Antibody Fv design against the KHA domain of AKT5

This site on the KHA domain of the probable potassium channel AKT5, from Arabidopsis thaliana, is a glutamate-rich helix flanked by loops bearing aspartates. Such groups are well hydrated, and a binder has to make up for the water it displaces. All structures and binding effects here come from computation, not measurement.

Target sequence: VGGVYPARVTISGEASSSGKVVKLPDSLEELIEIGEKKLGFVATKILSREGAEIDDIRIIRDGDFLLLLKVS

Starting Fv: VH: EVQLLESGGGLVQPGGSLRLSCAASGFIDKNYRVSWVRQAPGKGLEWVSSIIEDRDPTYYADSVKGRFTISRDNSKNTLYLQMNSLRAEDTAVYYCARNTFLFPLLRLWTYVWGQGTTVTVSS VL: QAVLTQPASLSASPGASASLTCTLRSGLDVDDFIFYWYQQKPGSPPQYLLRYFSDSFKQQGSGVPSRFSGSKDASANAGILLISGLQSEDEADYYCMIRDDKTQVFGGGTKLTVL

Computed backbone of the complex, before any changes:
């Protein structure tokens, strides 16, 4: 397995919410699944607070706020 | 539609080696998990190994750690399972399976399975 | 101790319902896991049916009829696959699966007979 990720991130379904803190996993698939379980909805992608899509887990940093886009 | 085709199975003696291939066709999303799952004759499904997106983190069942290596060649849309130090209990049909989104608009999480390739480990 | 336990067989009549259970070993909590369900017919690879975590977090596989549904029974610590309106084509082996950290664990499978 690759390097160590000590990072913790906040996930939320809404930019205005305080969200929930989770440990950053090894992949976007895993991060989406963690967020789905914590937030209770089916999701498709991860966005920055500003709404930009995050498609590479390597750019996520400790303390980042991440939006989980709900399937409509 | 994504389709998967396994190959490389056959008859091998204990202690031998085989490399299985899983070729993919159709639309491929780079953000996916790909797994090998095996099924011994008359038995249930057993997860063997997975490789996960981007930096290719790999994971193995305890029964195959140190003997099997999963890898991927994205330029060929092909997944490999290198199997060394084979034992009789490795005899099974080996399936490759992957999580994929069919289309951006559908956003369906699905698990696509290949047809399987048979490995027989026998003296 | 098997992580997931499924009954080896189950029989039900056409038009009836079948409730297939997938029980977690003690020490694990059903509320923590997404249950994935697969159907396998003789000579064929498994096919994904659905996944269920909660009523707001569940997903039907492409082309899977709505008479297949997932749920959980917390008192039994089990995931449930419900098949209503049973048809002869539903006769198959059914496997549950969970992801536990970086691994995947299958139940032993249930052979469903429709007679």
């Amino acid at each position: 397995v690759g390097g160590v990720y000590p990072a913790r991130v906040t996930i939320s379904g809404e930019a205005s919410s305080s969200g929930k803190v989770v440990k950053l996993p090894d992949s976007l698939e895993e991060l989406i699944e963690i967020g789905e379980k914590k937030l209770g909805f089916v999701a498709t992608k991860i966005l920055s607070r500003e709404g930009a899509e995050i498609d590479d887990i390597r750019i996520i940093r400790d303390g980042d706020f991440l939006l989980l886009l709900k399937v409509s | 539609e994504v389709q998967l085709l396994e190959s490389g199975g056959g008859l091998v003696q204990p202690g031998g080696s085989l490399r299985l291939s899983c070729a993919a066709s159709g639309f491929i999303d780079k953000n996916y998990r790909v797994s090998w799952v095996r099924q011994a004759p008359g038995k249930g499904l057993e997860w063997v190994s997975s490789i996960i997106e981007d930096r290719d983190p790999t994971y193995y069942a305890d029964s195959v750690k140190g003997r099997f290596t999963i890898s991927r060649d994205n330029s060929k849309n092909t997944l490999y399972l290198q199997m060394n130090s084979l034992r009789a209990e490795d005899t099974a049909v080996y399936y490759c399976a992957r999580n994929t989104f069919l289309f951006p608009l559908l956003r369906l999480w699905t698990y696509v399975w290949g047809q399987g390739t048979t490995v027989t480990v026998s003296s | 101790q098997a992580v997931l336990t499924q009954p080896a067989s189950l029989s039900a009549s056409p038009g009836a319902s079948a409730s297939l259970t997938c029980t977690l070993r003690s020490g694990l909590d059903v509320d923590d896991f997404i249950f994935y369900w697969y159907q396998q017919k003789p000579g064929s690879p498994p096919q994904y049916l659905l996944r269920y975590f909660s009523d707001s977090f569940k997903q039907q596989g492409s082309g899977v009829p709505s008479r297949f549904s997932g749920s959980k029974d917390a008192s039994a610590n089990a995931g449930i696959l419900l098949i209503s309106g049973l048809q002869s084509e539903d006769e198959a082996d059914y496997y549950c699966m969970i992801r536990d950290d970086k691994t995947q664990v299958f139940g032993g499978g249930t052979k469903l007979t429709v007679l």

Binder residues are marked HC (heavy chain) or LC (light chain), and unmarked residues are the target's. Numbering is sequential along each chain. Every mutant is made from the parent, meaning the best design so far.

The first mutant combines HC Y59I and LC R99H. The tyrosine hydrogen-bonds to D26, and the arginine forms salt bridges with E29 and E33. Predicted binding versus the parent is far weaker. The mutant has no reliable pose, so its contacts are unknown. Isoleucine lacks a hydroxyl and histidine is short and mostly neutral, so either loss could be responsible.

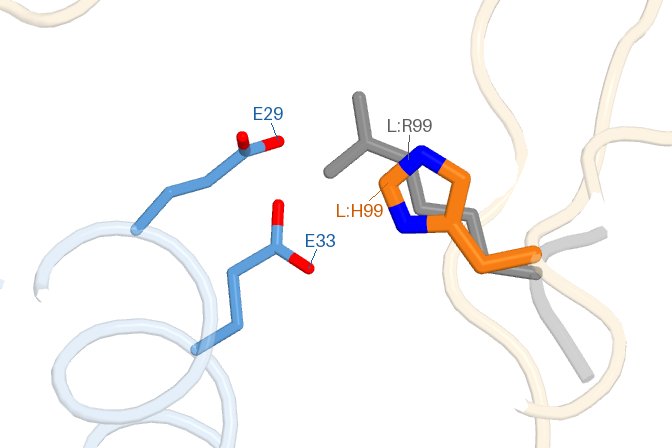
LC R99H beside E29 and E33, with the old side chain gray, the new one orange and target residues blue. Each close-up shows one of several predicted models, with close polar atoms joined by dashes; the description keeps to bonds found in a majority of the models.

LC K102R replaces a lysine that pairs with D26 and E30. Next to the parent, this variant is predicted to bind worse. Arginine keeps both salt bridges, while HC R55 gains contact with I57 and HC R107 with V71 and S72. The contacts do not explain the decline, but positive charge alone seems insufficient here.

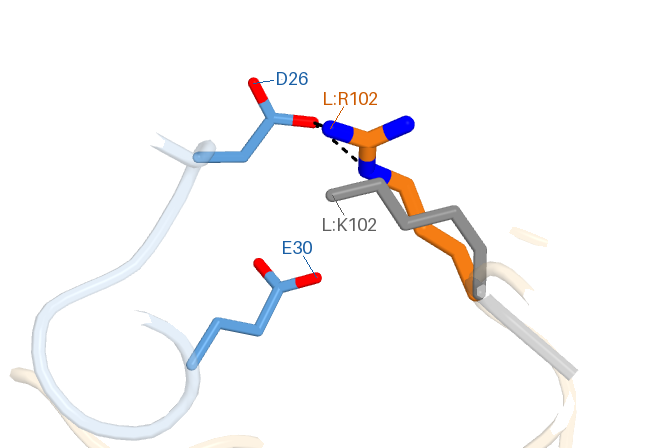
LC K102R with D26 and E30.

HC P57R changes a CDR-H2 proline that only grazes D26. The variant's modelled grip is no tighter or looser than before. The arginine rests against D26 without forming a salt bridge, and elsewhere HC K30 pairs with D55 and HC D54 bonds to the L28 backbone. These additions bring no evident benefit, and the proline stays.

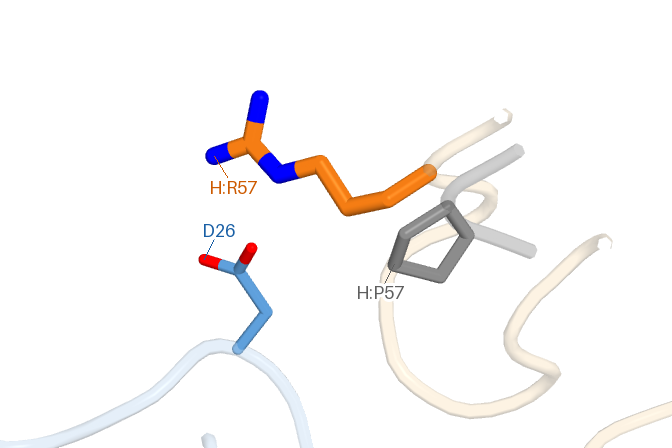
HC P57R next to D26.

HC Y59S and LC F53K replace two aromatics, one bonded to D26 and the other lying against K37. Once they are made, the predicted interaction is severely undermined, and no dependable pose emerges. Serine may be too short to reach D26, and lysine puts a like charge beside K37, though the two effects cannot be separated.

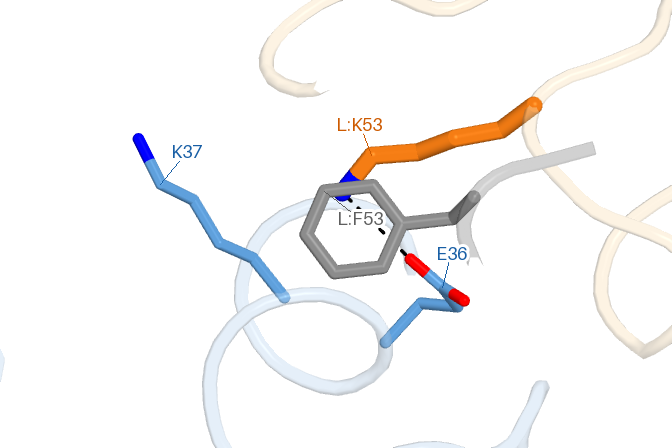
LC F53K with E36 and K37.

HC W109Y alters a CDR-H3 tryptophan that brushes E29, while LC R99F removes the arginine bridging E29 and E33. With both in place, computed binding falls steeply, and the Fv's placement is uncertain. Both mutants lacking LC R99 fare badly, which suggests that these glutamates need a cation, although neither tests it alone.

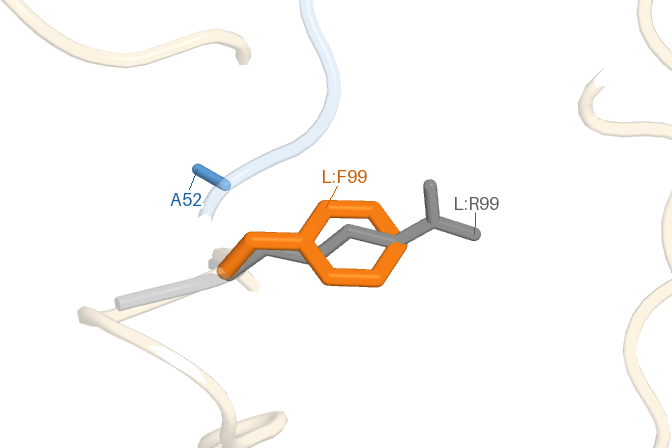
LC R99F with A52, the parent overlaid on the mutant.

LC F57D replaces a ring that covers E36, K37, F41 and V42, and LC K102P removes the partner of D26 and E30. For this variant, binding is expected to deteriorate sharply. No trustworthy contacts can be read. Aspartate plausibly repels E36 and suits the nonpolar patch poorly, while proline gives up the charge and may distort CDR-L3.

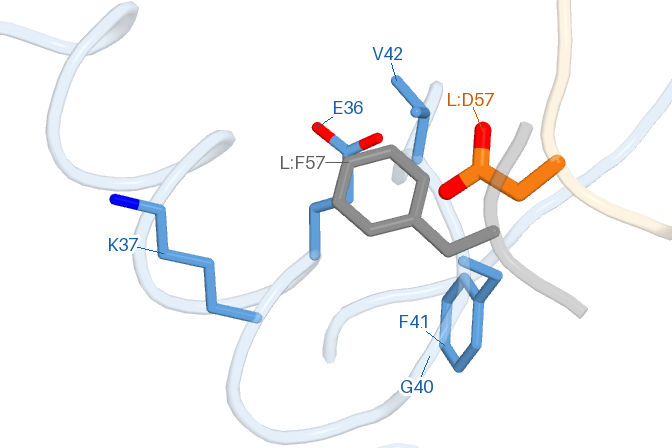
LC F57D with E36, K37, G40, F41 and V42.

HC W109R, on its own, replaces the tryptophan that lightly touches E29. Against the parent, predicted binding is stronger. The arginine forms salt bridges with E33 and E36, and LC F57 picks up contact with G40. These glutamates lie about one helical turn apart, so a long cationic side chain can probably serve both where the indole did little. This mutant becomes the parent.

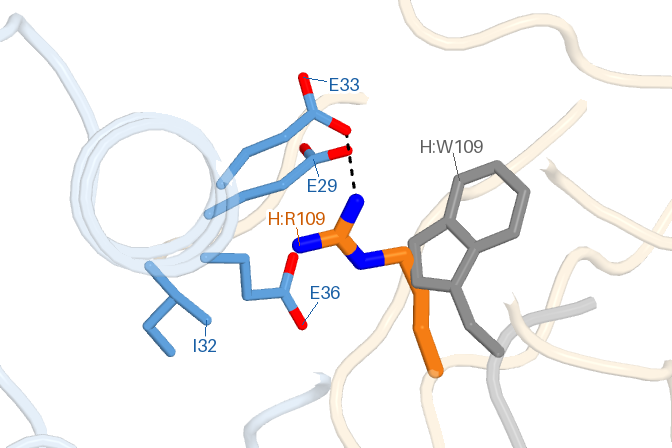
HC W109R with E29, I32, E33 and E36.

HC L102P changes a CDR-H3 leucine with no lasting target contact, and LC I34Y changes an isoleucine resting on E33 and K37. Compared with the parent, the variant is predicted to bind far worse, and it settles into no clear pose. The tyrosine hydroxyl may be hard to accommodate against the helix, but this pair alone cannot assign the cause.

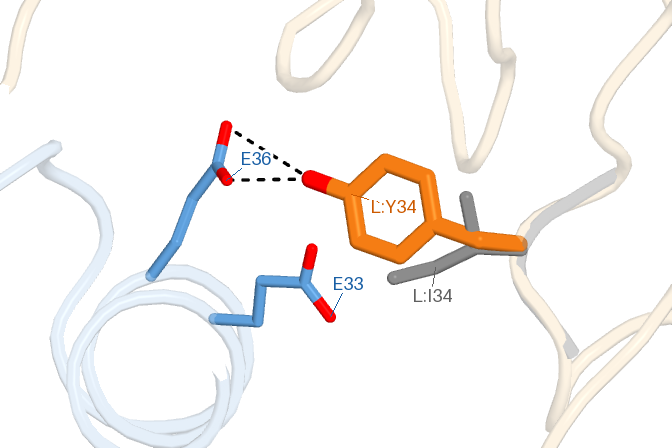
LC I34Y with E33 and E36, the parent overlaid on the mutant.

LC D32N and LC F53E both concern K37, which the aspartate holds through a backbone hydrogen bond and the phenylalanine through packing. The modelled grip is far looser than before, with no credible pose. Glutamate might seem a natural partner for K37, but it sacrifices a ring that can lie along the lysine's carbons and adds negative charge near an acidic helix. LC D32N may also contribute.

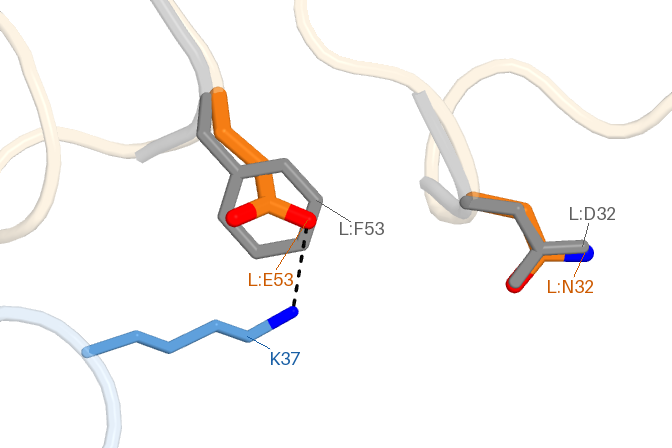
LC F53E and LC D32N with K37, the parent overlaid on the mutant.

HC N31R replaces an asparagine that touches L28 and bonds to the D55 backbone, and LC K102H replaces the lysine bridging D26 and E30. Once both are made, the computed interaction is undermined. HC R31 lies against L28 and D55 and pairs with E53, while LC H102 keeps only a hydrogen bond to E30. The lost lysine bridges may outweigh the gains, which include a bridge from HC R109 to E29.

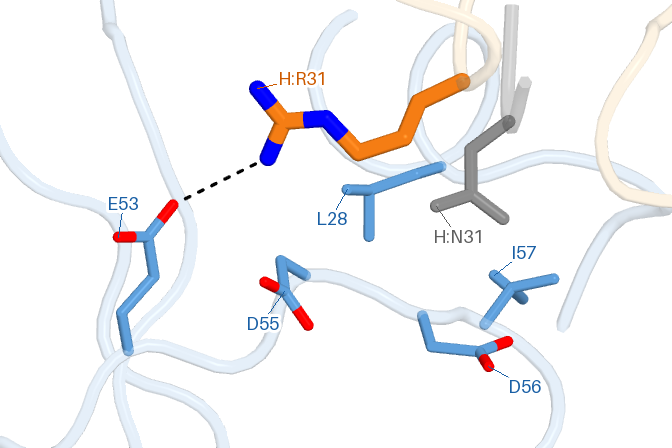
HC N31R with L28, E53, D55, D56 and I57.

HC E53K reverses the charge of a CDR-H2 residue that has no consistent contact with the target. With it in place, predicted binding stays level. The lysine finds no partner either. Among other shifts, HC R33 gains a salt bridge to E29 while HC R109 loses its bridge to E36. Positive charge apparently achieves little without an acid to pair with, and the parent is kept.

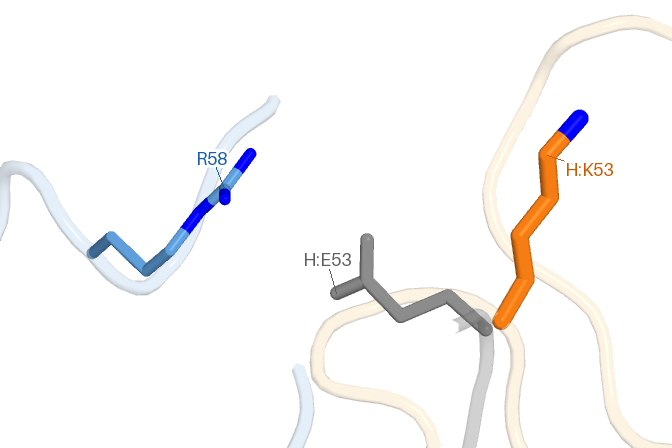
HC E53K with R58.

HC R107L changes an arginine that skims T44, and LC K102N again removes the lysine serving D26 and E30. For this variant, binding is predicted to deteriorate. The leucine settles against T44 and K45, but the asparagine scarcely reaches E30, and HC N31 and HC R33 lose backbone hydrogen bonds. The missing lysine is the likelier cause, since every mutant without it has lost ground.

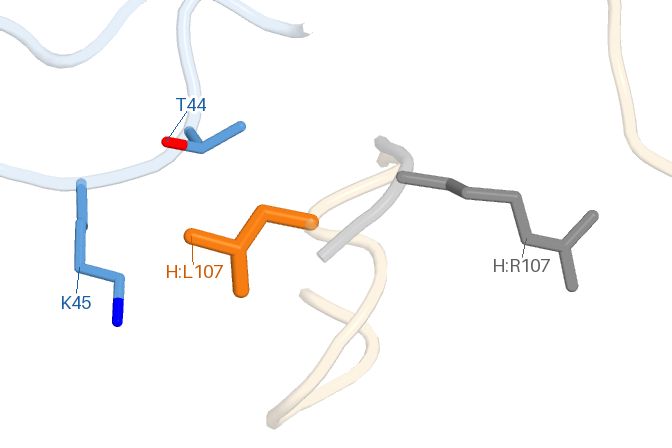
HC R107L with T44 and K45.

HC L106Q and HC L108V alter two CDR-H3 leucines, the first in glancing contact with T44 and the second lying on V71. Modelled binding versus the parent is equivalent. Valine keeps the V71 contact, and glutamine just brushes S72. This edge of the interface seems tolerant of modest changes, and neither replacement is carried forward.

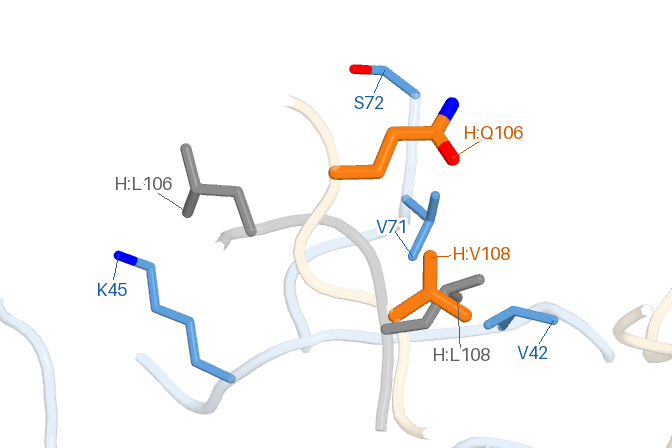
HC L108V and HC L106Q with V42, K45, V71 and S72.

HC R107M replaces the arginine near T44, together with LC I34Y at the isoleucine contacting E33 and K37. Next to the parent, this variant is expected to bind far worse. Its pose is unresolved. LC I34Y has now accompanied a large loss alongside two different replacements, both at residues with little target contact, which points to the tyrosine.

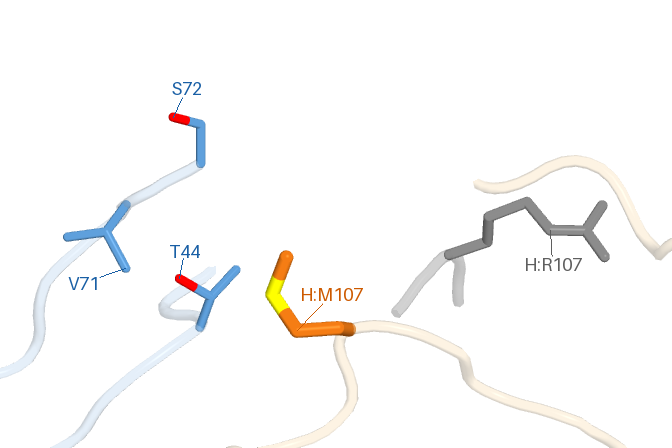
HC R107M with T44, V71 and S72, the parent overlaid on the mutant.

HC L102P, at the leucine without a steady partner, is now paired with LC F57V, where the ring spans E36, K37, G40, F41 and V42. The variant's predicted grip is tighter than before. Valine touches only E36, G40 and F41, and proline makes no stable contact, so the contacts do not explain the gain. A compact nonpolar group may fit better, or proline may stiffen CDR-H3. Both pass into the new parent, and the tolerance for proline further implicates LC I34Y in the earlier loss.

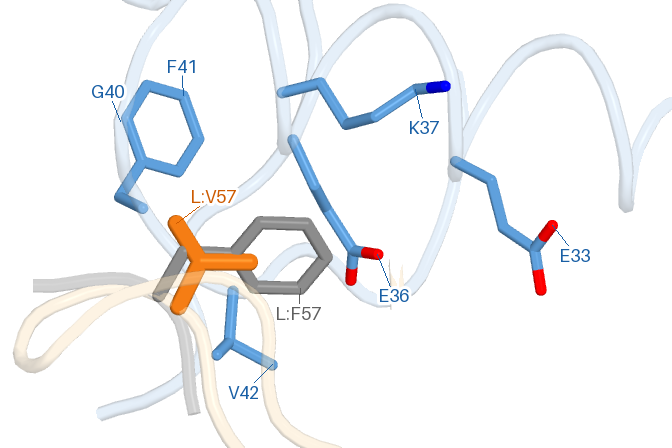
LC F57V with E33, E36, K37, G40, F41 and V42.

HC D54I removes an aspartate that sits near the like-charged D56 and makes a backbone hydrogen bond with R58. LC I34F accompanies it at the isoleucine on E33 and K37. Once they are made, the computed interaction is slightly strengthened. HC I54 lies against D56 and R58, LC F34 covers E33, E36 and K37, and LC R51 gains a bridge to E33. Relieved repulsion, broader packing or both may help, and the pair is carried forward. Since phenylalanine is accepted, the trouble with tyrosine is probably its hydroxyl rather than its ring.

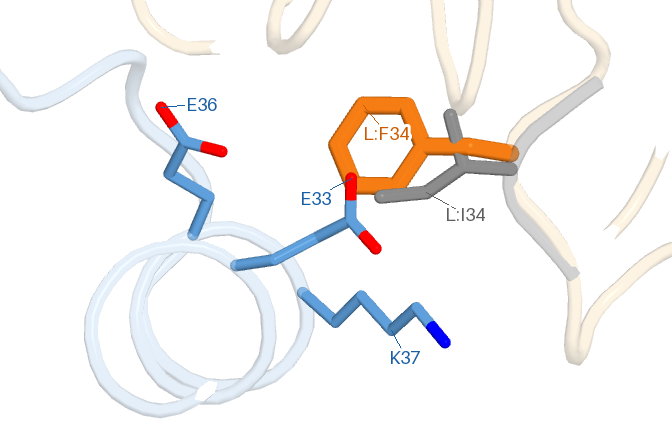
LC I34F with E33, E36 and K37.

HC R33H replaces an arginine that now has a backbone hydrogen bond with E29 and a salt bridge to E30. HC P102N replaces the proline, which faintly contacts E36, A43 and T44. With both in place, modelled binding stays level. Histidine keeps the backbone bond and adds packing and another hydrogen bond to E29, perhaps offsetting the lost bridge, while asparagine finds no regular partner. The parent is unchanged.

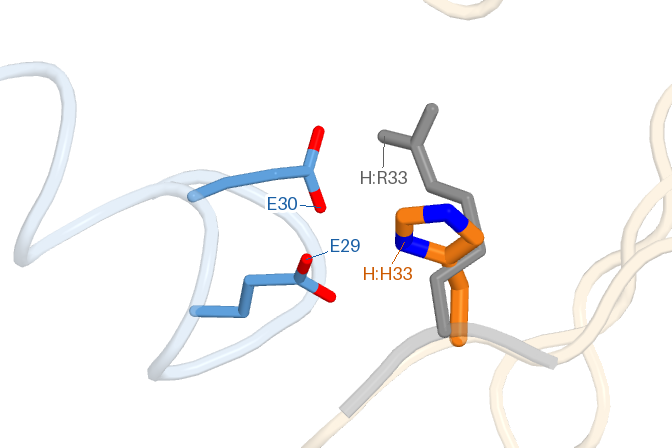
HC R33H with E29 and E30.

HC R33N changes the same arginine at E29 and E30, and LC F53N changes the ring lying on K37. For this variant, binding is expected to deteriorate. HC N33 retains only the backbone bond, and LC N53 hardly meets K37. Unlike histidine, asparagine adds no contact of its own in exchange for the E30 bridge, so either that loss or the reduced packing could explain the result.

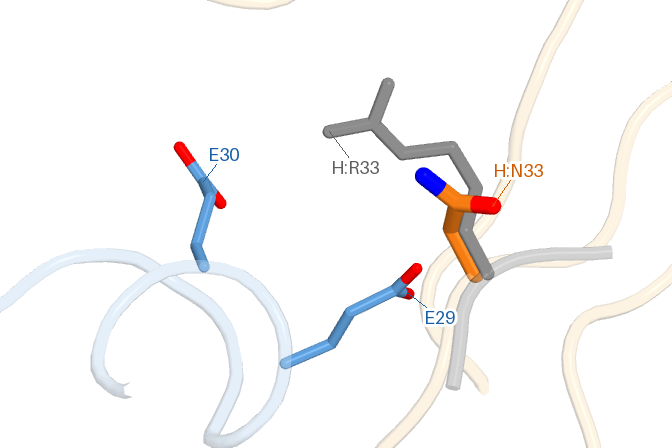
HC R33N with E29 and E30.

The best design overall carries HC D54I, HC L102P, HC W109R, LC I34F and LC F57V. It is predicted to bind far better than the starting Fv, and its interface is modelled with confidence.

Final Fv: VH: EVQLLESGGGLVQPGGSLRLSCAASGFIDKNYRVSWVRQAPGKGLEWVSSIIEIRDPTYYADSVKGRFTISRDNSKNTLYLQMNSLRAEDTAVYYCARNTFPFPLLRLRTYVWGQGTTVTVSS VL: QAVLTQPASLSASPGASASLTCTLRSGLDVDDFFFYWYQQKPGSPPQYLLRYFSDSVKQQGSGVPSRFSGSKDASANAGILLISGLQSEDEADYYCMIRDDKTQVFGGGTKLTVL

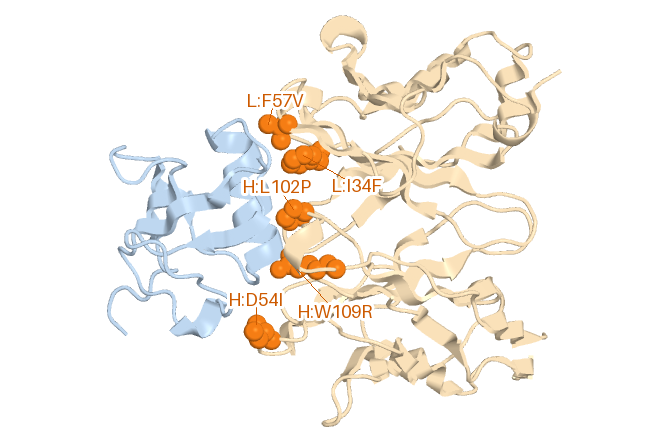
The whole final complex, with the target pale blue, the binder pale orange and side chains that differ from the start as orange spheres.

The predictions favor cations placed directly against the target's acids: LC R99 at E29 and E33, and the framework residue LC R51 at E33 and E36. They also favor arginine at HC 109, the only replacement to help in isolation, and lysine at LC 102, where even arginine does worse. Neither of those two is among the final model's main contacts, so their earlier salt bridges may not be the whole explanation. Hydrogen bonds surround this core, from HC Y59 to D26, LC Y36 to E33 and HC N31 to the D55 backbone, while HC 33 engages E29 as either arginine or histidine.

Around the charges, the predictions favor nonpolar packing: phenylalanines at LC 34 and LC 53 against K37, valine at LC 57 by G40 and F41, and isoleucine at HC 54 beside D56. They argue against tyrosine at LC 34, polar or charged residues at LC 53, aspartate at LC 57, and giving up HC Y59 or LC R99, although all these preferences rest on paired replacements. Extra positive charge that forms no salt bridge, as at HC 53 or HC 57, brings no predicted gain.